Side-chain swaps in a minibinder against a bacterial GIY-YIG domain-containing protein

Target sequence: MDKWSVYLVRCSDDSLYTGIALDVERRLEEHREGKRGAKYLRGRSPLELVMSREVGDKGLALKVEIRVKKLSRKAKENLVREPAGLDELVLSCQSAPN

Starting binder sequence: SVEEAREAFEEIAELLKEAIDDGDYEFMLNSAALIIEYMKSSNPTVASLASKFLDVHMEFIKNADLDDEEFEEVRKELLEKIEERREKYLNQ

Backbone model:
């Protein structure tokens, strides 16, 4: 029914921010507005959505987000080039027991 | 497994410190909610570990020194929501 996505945003300082959302475009707009977005992203405009991929329910998306946040910069750039690479992380998180 | 849960909680703790510095309020709430889900685990060791990590999680949020008036209001709401979810679990 409702599918959460994992996404990467490239900031003006070339940093990459990882997040999750039901509606990535709406979440990105919240970040641009500042008040409801992450403080880190304030002052780092323009923000560019460089990767977005549906994952599943919120719990799964959170597990995947944690894995993506811990990735090296090189590995995050690989996901930007080939978003399907996220699918291996998703499968790993689905097979992990609580 | 217990080992997988412990690794996840330790990773969450590291990411929380970054999230506090970044003012990433949504991650602070969502990661707490994930820990609370582990408190519901049928494995009592995992549930106990999750409870301990939630205490640490809340202490980091309580003690965060963010130069942001908006966060002061959000911190209060965030801590209230986390405690409410914990209380619902304990009262089941």
């Amino acid at each position: 029914m409702d599918k959460w996505s994992v996404y990467l945003v490239r900031c003006s300082d070339d940093s990459l921010y990882t997040g999750i959302a039901l509606d990535v475009e709406r979440r990105l707009e919240e970040h641009r507005e500042g008040k409801r977005g992450a403080k880190y992203l304030r002052g780092r405009s323009p923000l560019e959505l460089v990767m977005s991929r549906e994952v599943g329910d919120k719990g799964l998306a959170l597990k995947v987000e944690i894995r993506v946040k811990k990735l090296s910069r090189k590995a995050k750039e690989n996901l930007v080039r080939e978003p399907a690479g996220l699918d291996e992380l998703v499968l790993s998180c689905q097979s992990a027991p609580n | 497994s217990v080992e997988e849960a412990r690794e996840a909680f330790e990773e969450i703790a590291e990411l929380l410190k970054e999230a506090i510095d970044d003012g990433d309020y949504e991650f602070m709430l969502n990661s707490a909610a994930l820990i609370i889900e582990y408190m519901k685990s049928s494995n009592p060791t995992v549930a106990s570990l999750a409870s301990k990590f939630l205490d640490v999680h809340m202490e980091f949020i309580k003690n965060a020194d963010l130069d942001d008036e908006e966060f002061e209001e959000v911190r209060k709401e965030l801590l209230e929501k986390i405690e409410e979810r914990r209380e619902k679990y304990l009262n089941q």

All structures and binding outcomes below were estimated by computation, and none was measured.

1. The mutant with L15D, E26Q, Y38R and D67Y was far inferior by the score to the parent sequence (the best design so far, here the starting binder). It had no reliable modelled complex. In the parent, Leu15 of the first helix lay against target Ile66, Lys69 and Lys70, and Glu26 formed a salt bridge with target Arg27, while Tyr38 and Asp67 only grazed the target. Putting a charge on that largely nonpolar patch and neutralizing Glu26 were both plausible costs, but the swaps could not be separated.

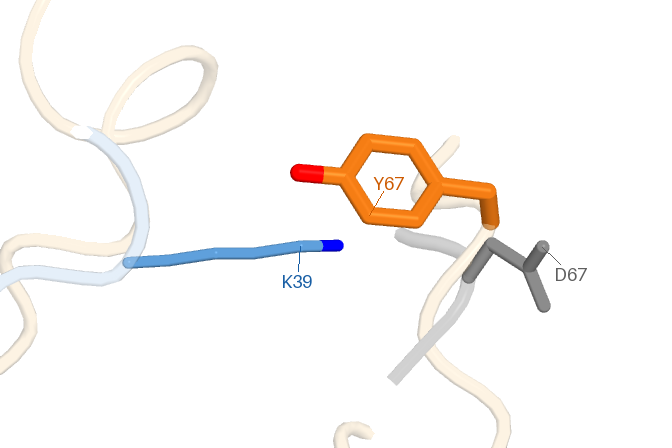
D67Y near target Lys39, laid onto the parent's pose, with the old side chain gray, the new one orange and target residues blue. Here and below, any dashes link polar atoms that lie close in one sampled model; the discussion ignores those that don't recur across predictions.

2. E14K, G23N and E70Q together scored far below the parent sequence, and the mutant could not be placed with confidence. Binder Glu14 and Glu70 had paired with target Lys70 and Arg42, and loop residue Gly23 had made a backbone hydrogen bond with target Lys39. Reversing one acidic charge and removing another probably suited this basic surface poorly.

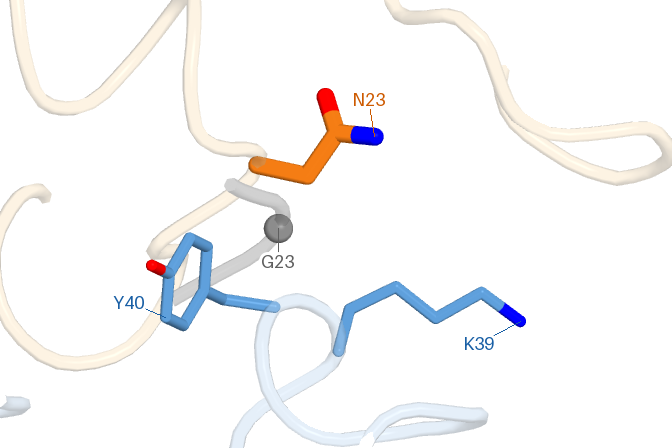
G23N beside target Lys39 and Tyr40.

3. The next mutant carried L15Y, D24A and L34F and was inferior by the score. Its binding position was uncertain. Loop residue Asp24 had hydrogen-bonded to target Tyr17, touched Ala38 and formed a salt bridge with Lys69, and alanine could supply neither polar bond. The new rings may also have fitted poorly where Leu15 had met target Ile66 and Leu34 had met target Leu62 and Lys63.

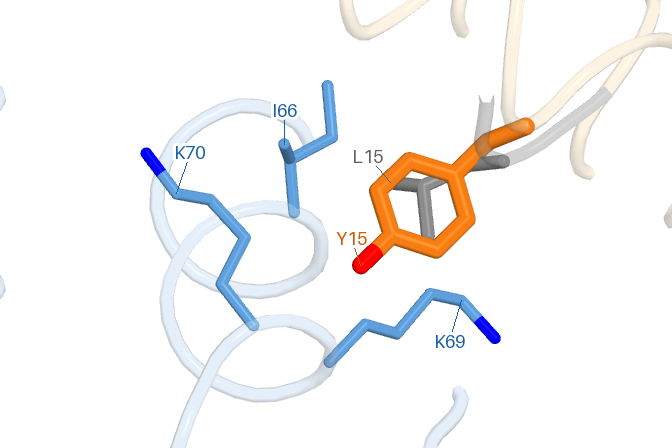
L15Y with target Ile66, Lys69 and Lys70.

4. With G23R, Y38K and D68E, the mutant was inferior to the parent sequence by the score. Arg23 rested against target Lys39, bringing two positive charges together, and lacked the backbone bond that glycine had made. Glu68 only brushed that lysine, where Asp68 had packed against it, and binder Asp24 lost its packing against target Tyr17. Lys38 gained a hydrogen bond to the backbone of target Pro97, which apparently did not offset the disturbance around Lys39.

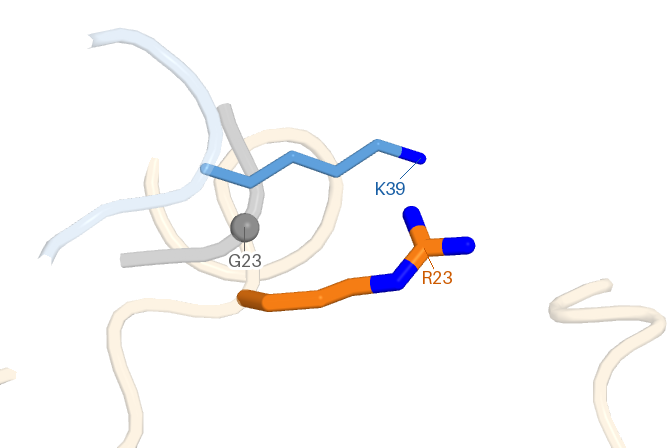
G23R next to target Lys39.

5. Combining E14Y, F27I, D67Q and D68Y gave a mutant that was inferior by the score, with no dependable docked structure. In the second helix, Phe27 had covered target Glu65, Ile66 and Lys69, a span that a smaller, branched isoleucine might not fill. The other swaps removed three acids, including the partner of target Lys70, so the ring's share of the loss was unknown.

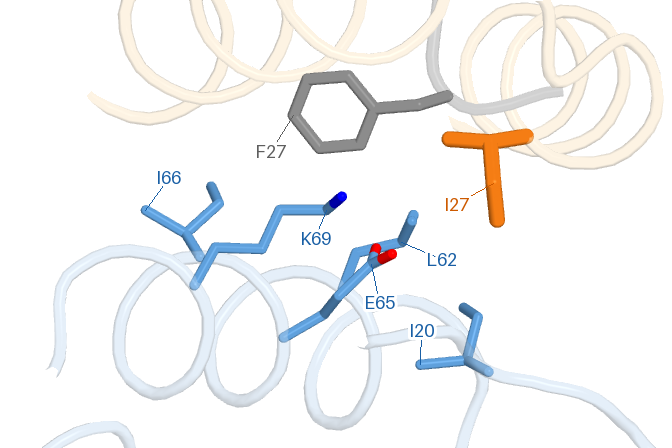
F27I among target Ile20, Leu62, Glu65, Ile66 and Lys69.

6. I12K, D24I and L34V left the mutant far inferior by the score. No convincing complex emerged. Lysine introduced a charge where binder Ile12 had touched target Ile66, isoleucine could not reproduce the bonds of Asp24 to target Tyr17 and Lys69, and valine shortened the side chain facing target Leu62 and Lys63. Any of these could have contributed.

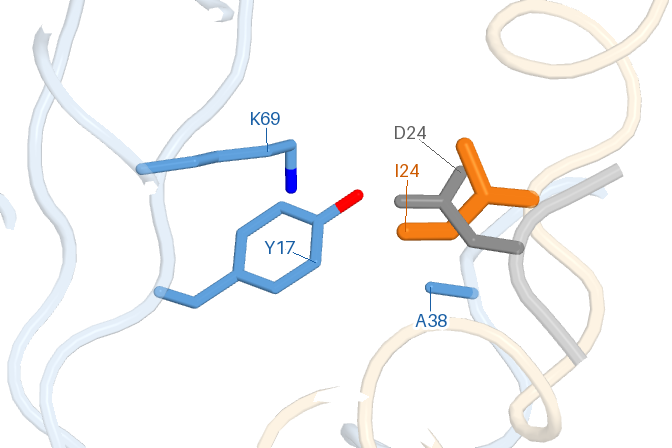
D24I laid onto the parent's pose, with target Tyr17, Ala38 and Lys69.

7. The double mutant E14Q, G23W was inferior by the score. Trp23 kept the backbone hydrogen bond to target Lys39 and added packing against it. Binder Phe71 also came to lie against target Lys39 and Arg42, and binder Glu26 against target Arg27. Gln14, however, held no lasting contact where glutamate had paired with target Lys70. The lost salt bridge may have outweighed the added packing, although a cost from the bulky tryptophan could not be excluded.

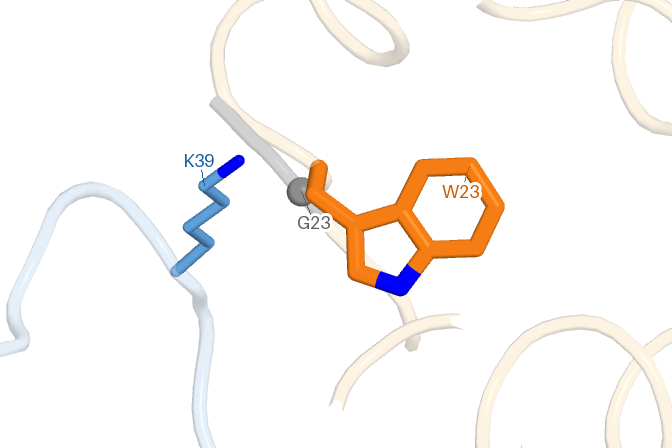
G23W beside target Lys39.

8. D22E with V46Y was comparable to the parent sequence by the score and was not kept. At the end of the first helix, Glu22 lay against target Tyr40 and hydrogen-bonded to its backbone, as Asp22 had, and it also bonded to the backbone of Lys39. These bonds used the binder's main chain, which may explain why a longer side chain mattered little. Neither valine nor tyrosine at binder position 46 engaged the target consistently.

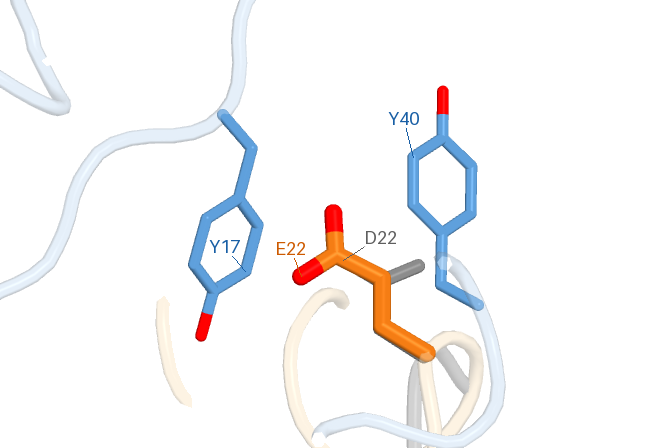
D22E with target Tyr17 and Tyr40.

9. The mutant bearing F27M, S41Q and E70R proved inferior by the score. Met27 retained contact with target Glu65 but not with Ile66 or Lys69, and binder Ile12 also came away from Ile66. Arg70 found no stable partner where glutamate had paired with target Arg42, and Gln41 lost serine's light touch on target Asn98. Binder Arg85 moved near the like-charged target Lys58. The thinner coverage of Ile66 suggested that a broad aromatic ring suited position 27, though the charge changes could also have counted.

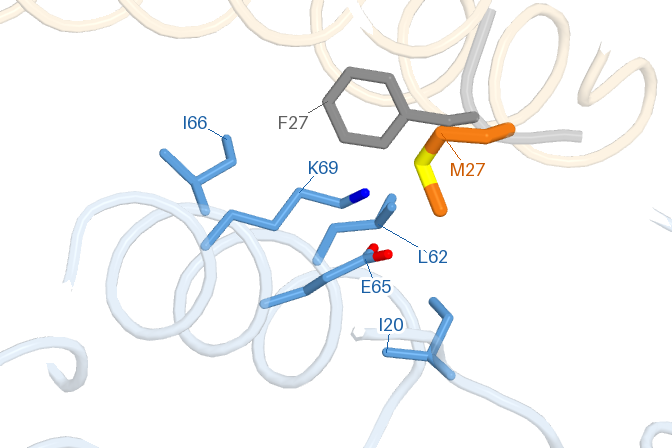
F27M with target Ile20, Leu62, Glu65, Ile66 and Lys69.

10. D22T, D24G and E70T produced a mutant far inferior to the parent sequence by the score, and its placement was unresolved. Three acids were removed at once: those facing target Tyr40, Tyr17 with Lys69, and Arg42. Threonine could in principle still make the main-chain bond at position 22, whereas glycine at 24 had no side chain to bond with and may have loosened the loop.

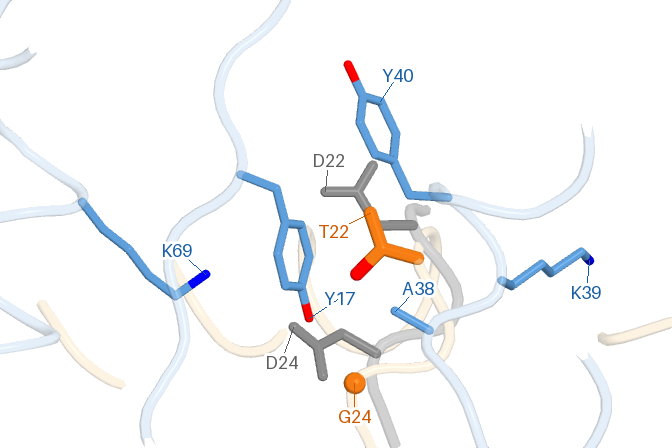
D22T and D24G near target Tyr17, Ala38, Lys39, Tyr40 and Lys69.

11. Swapping in L15R, G23K and R85I made the mutant far inferior by the score. The modelling gave no trustworthy arrangement. On the parent's geometry, Arg15 would face target Lys69 and Lys70, and Lys23 would adjoin target Lys39, so charge repulsion was a reasonable explanation. Binder Arg85, in the fourth helix, had made no persistent contact with the target.

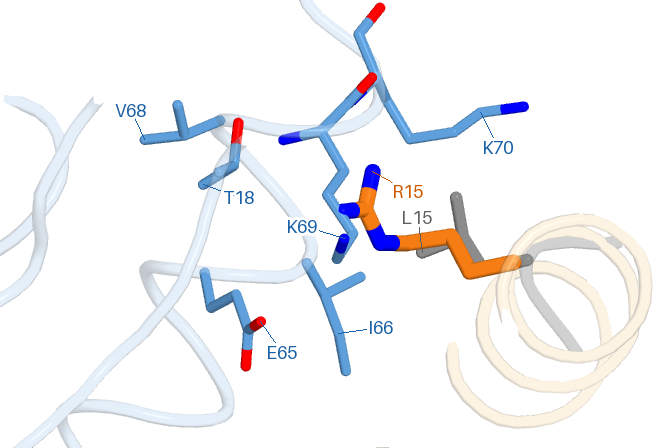
L15R laid onto the parent's pose, with target Thr18, Glu65, Ile66, Val68, Lys69 and Lys70.

12. The mutant with D22G, L34S, D68N and E70G was inferior by the score and lacked a well-defined complex. Small, polar serine replaced the leucine that had covered target Leu62 and Lys63. The other swaps removed acids beside target Tyr40, Lys39 and Arg42, and the two glycines may have weakened their helices.

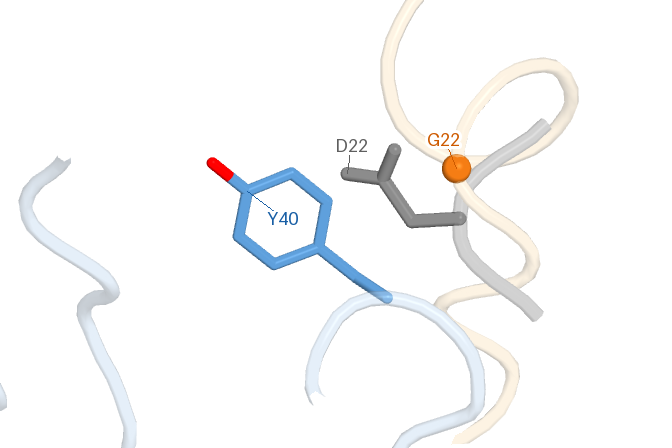
D22G beside target Tyr40.

13. S1H and E11Q left the score essentially unchanged, and the parent sequence was retained. Ser1, at the binder's N-terminus, had grazed target Pro97 and Asn98, whereas His1 made no consistent contact. Gln11 skimmed target Ile66 just as Glu11 had. Both positions appeared peripheral.

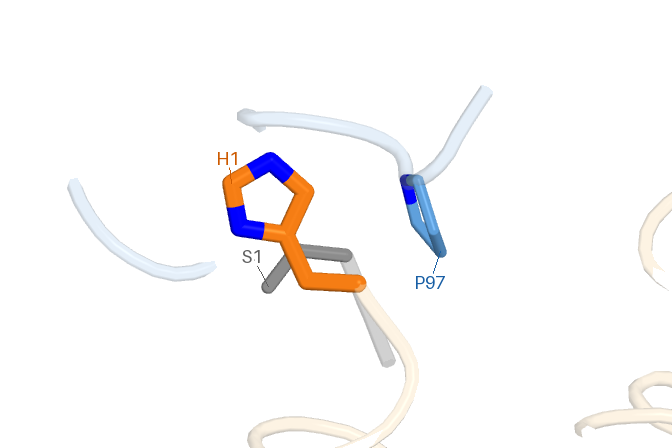
S1H near target Pro97.

14. The mutant with E26D and A33L, both in the second helix, was superior by the score and became the parent sequence. Asp26 preserved the salt bridge to target Arg27 with a shorter side chain, and Leu33 just reached target Lys58, where alanine had held no contact. A less flexible ion pair or a little more nonpolar surface may have helped, but the contacts did not clearly explain the gain. It came despite the loss of the salt bridge between binder Glu70 and target Arg42.

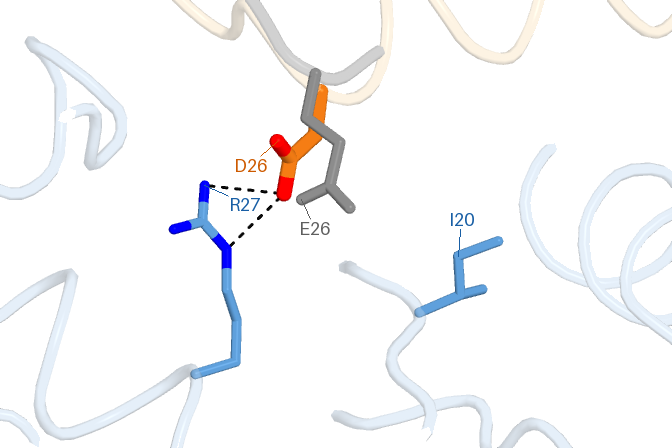
E26D with target Ile20 and Arg27.

15. Adding D22T, E37L and L66I gave a mutant superior to the new parent sequence by the score, and all three swaps were carried forward. Leu37 settled against target Gly59, where glutamate had made no lasting contact; a glycine leaves an exposed patch of helix that a nonpolar side chain can cover. Thr22 kept the packing and backbone bond with target Tyr40 but lost this parent's backbone bond with Lys39. Binder Ile66 newly brushed target Lys39, and binder Tyr25 came to rest against it. Binder Asn30 traded its hydrogen bond with target Lys58 for one with Glu65 and reached Ile20, while binder Ile12 left target Ile66. No single swap could be credited, but D22T now looked an unlikely sole cause of the decline in mutant 10.

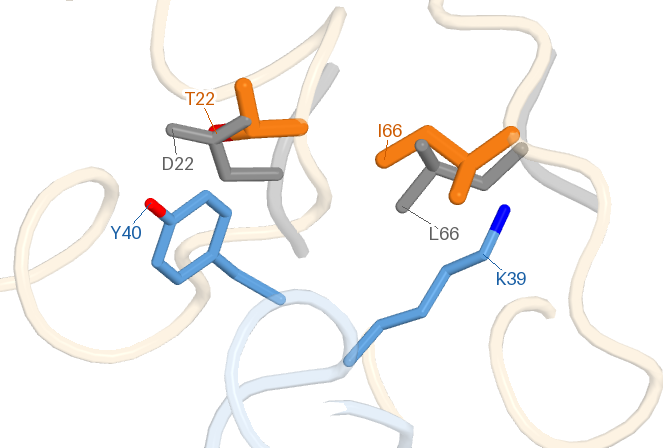
D22T and L66I with target Lys39 and Tyr40.

16. E4L, E11Q, G23M and N30R yielded a mutant superior by the score, which replaced the parent sequence. Arg30 kept asparagine's contacts with target Ile20 and Leu62, lay along Glu65 and turned the hydrogen bond with it into a salt bridge. That pairing may have compensated for the nearby positive charges of target Arg27 and Lys69. Met23 exchanged glycine's backbone bond for packing against target Lys39, without the charge that arginine or lysine had brought. Leu4 lost a faint contact with target Pro97, and Gln11 lightly met target Ile66 and Lys70. Elsewhere, binder Ile12 returned to target Ile66, and binder Asp68 and Glu70 gained salt bridges with target Lys39. Backbone bonds from binder Thr22 to target Tyr40 and from binder Asp67 to target Lys39 disappeared, as did a salt bridge between binder Asp68 and target Arg42. The gain belonged to the four swaps as a group.

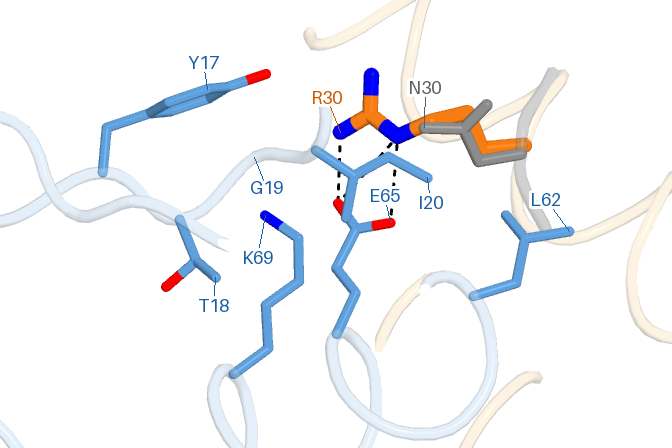
N30R among target Tyr17, Thr18, Gly19, Ile20, Leu62, Glu65 and Lys69.

Mutant 16 was the best design overall, far superior to the starting binder by the score and with a confidently predicted interface. It carried E4L, E11Q, D22T, G23M, E26D, N30R, A33L, E37L and L66I.

Final binder sequence: SVELAREAFEQIAELLKEAIDTMDYDFMLRSALLIILYMKSSNPTVASLASKFLDVHMEFIKNADIDDEEFEEVRKELLEKIEERREKYLNQ

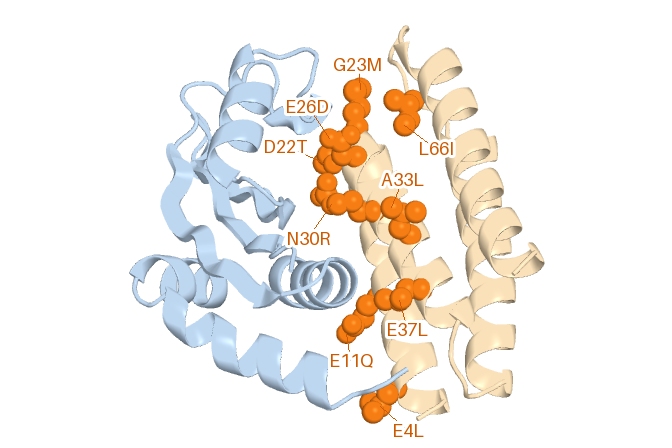
The final complex, with the target pale blue, the binder pale orange and the side chains that differ from the start shown as orange spheres.

For this target, the predictions favored nonpolar coverage of the helix running from Gly59 to Lys70, bordered by acidic side chains. Binder Ile12, Leu15, Phe27 and Leu34 gathered around target Ile66, with Leu34 also covering Leu62 and Leu37 reaching Gly59. The favored acids were binder Glu14 for target Lys70, Asp24 for Tyr17 and Lys69, Asp26 for Arg27, and Asp68 and Glu70 for the loop bearing Lys39 and Arg42, although the Arg42 pairing was not always needed. Uncharged Thr22, Met23 and Tyr25 of the binder lay against target Tyr40 and Lys39. Arginine fitted at binder position 30, where target Glu65 offered a partner.

The predictions disfavored mutants that put positive charge at binder positions 14, 15, 23 or 70, removed the acid at 14 or 24, or replaced Leu15, Phe27 or Leu34 with the alternatives tried. Since every mutant combined several swaps, these preferences for individual positions remained inferences.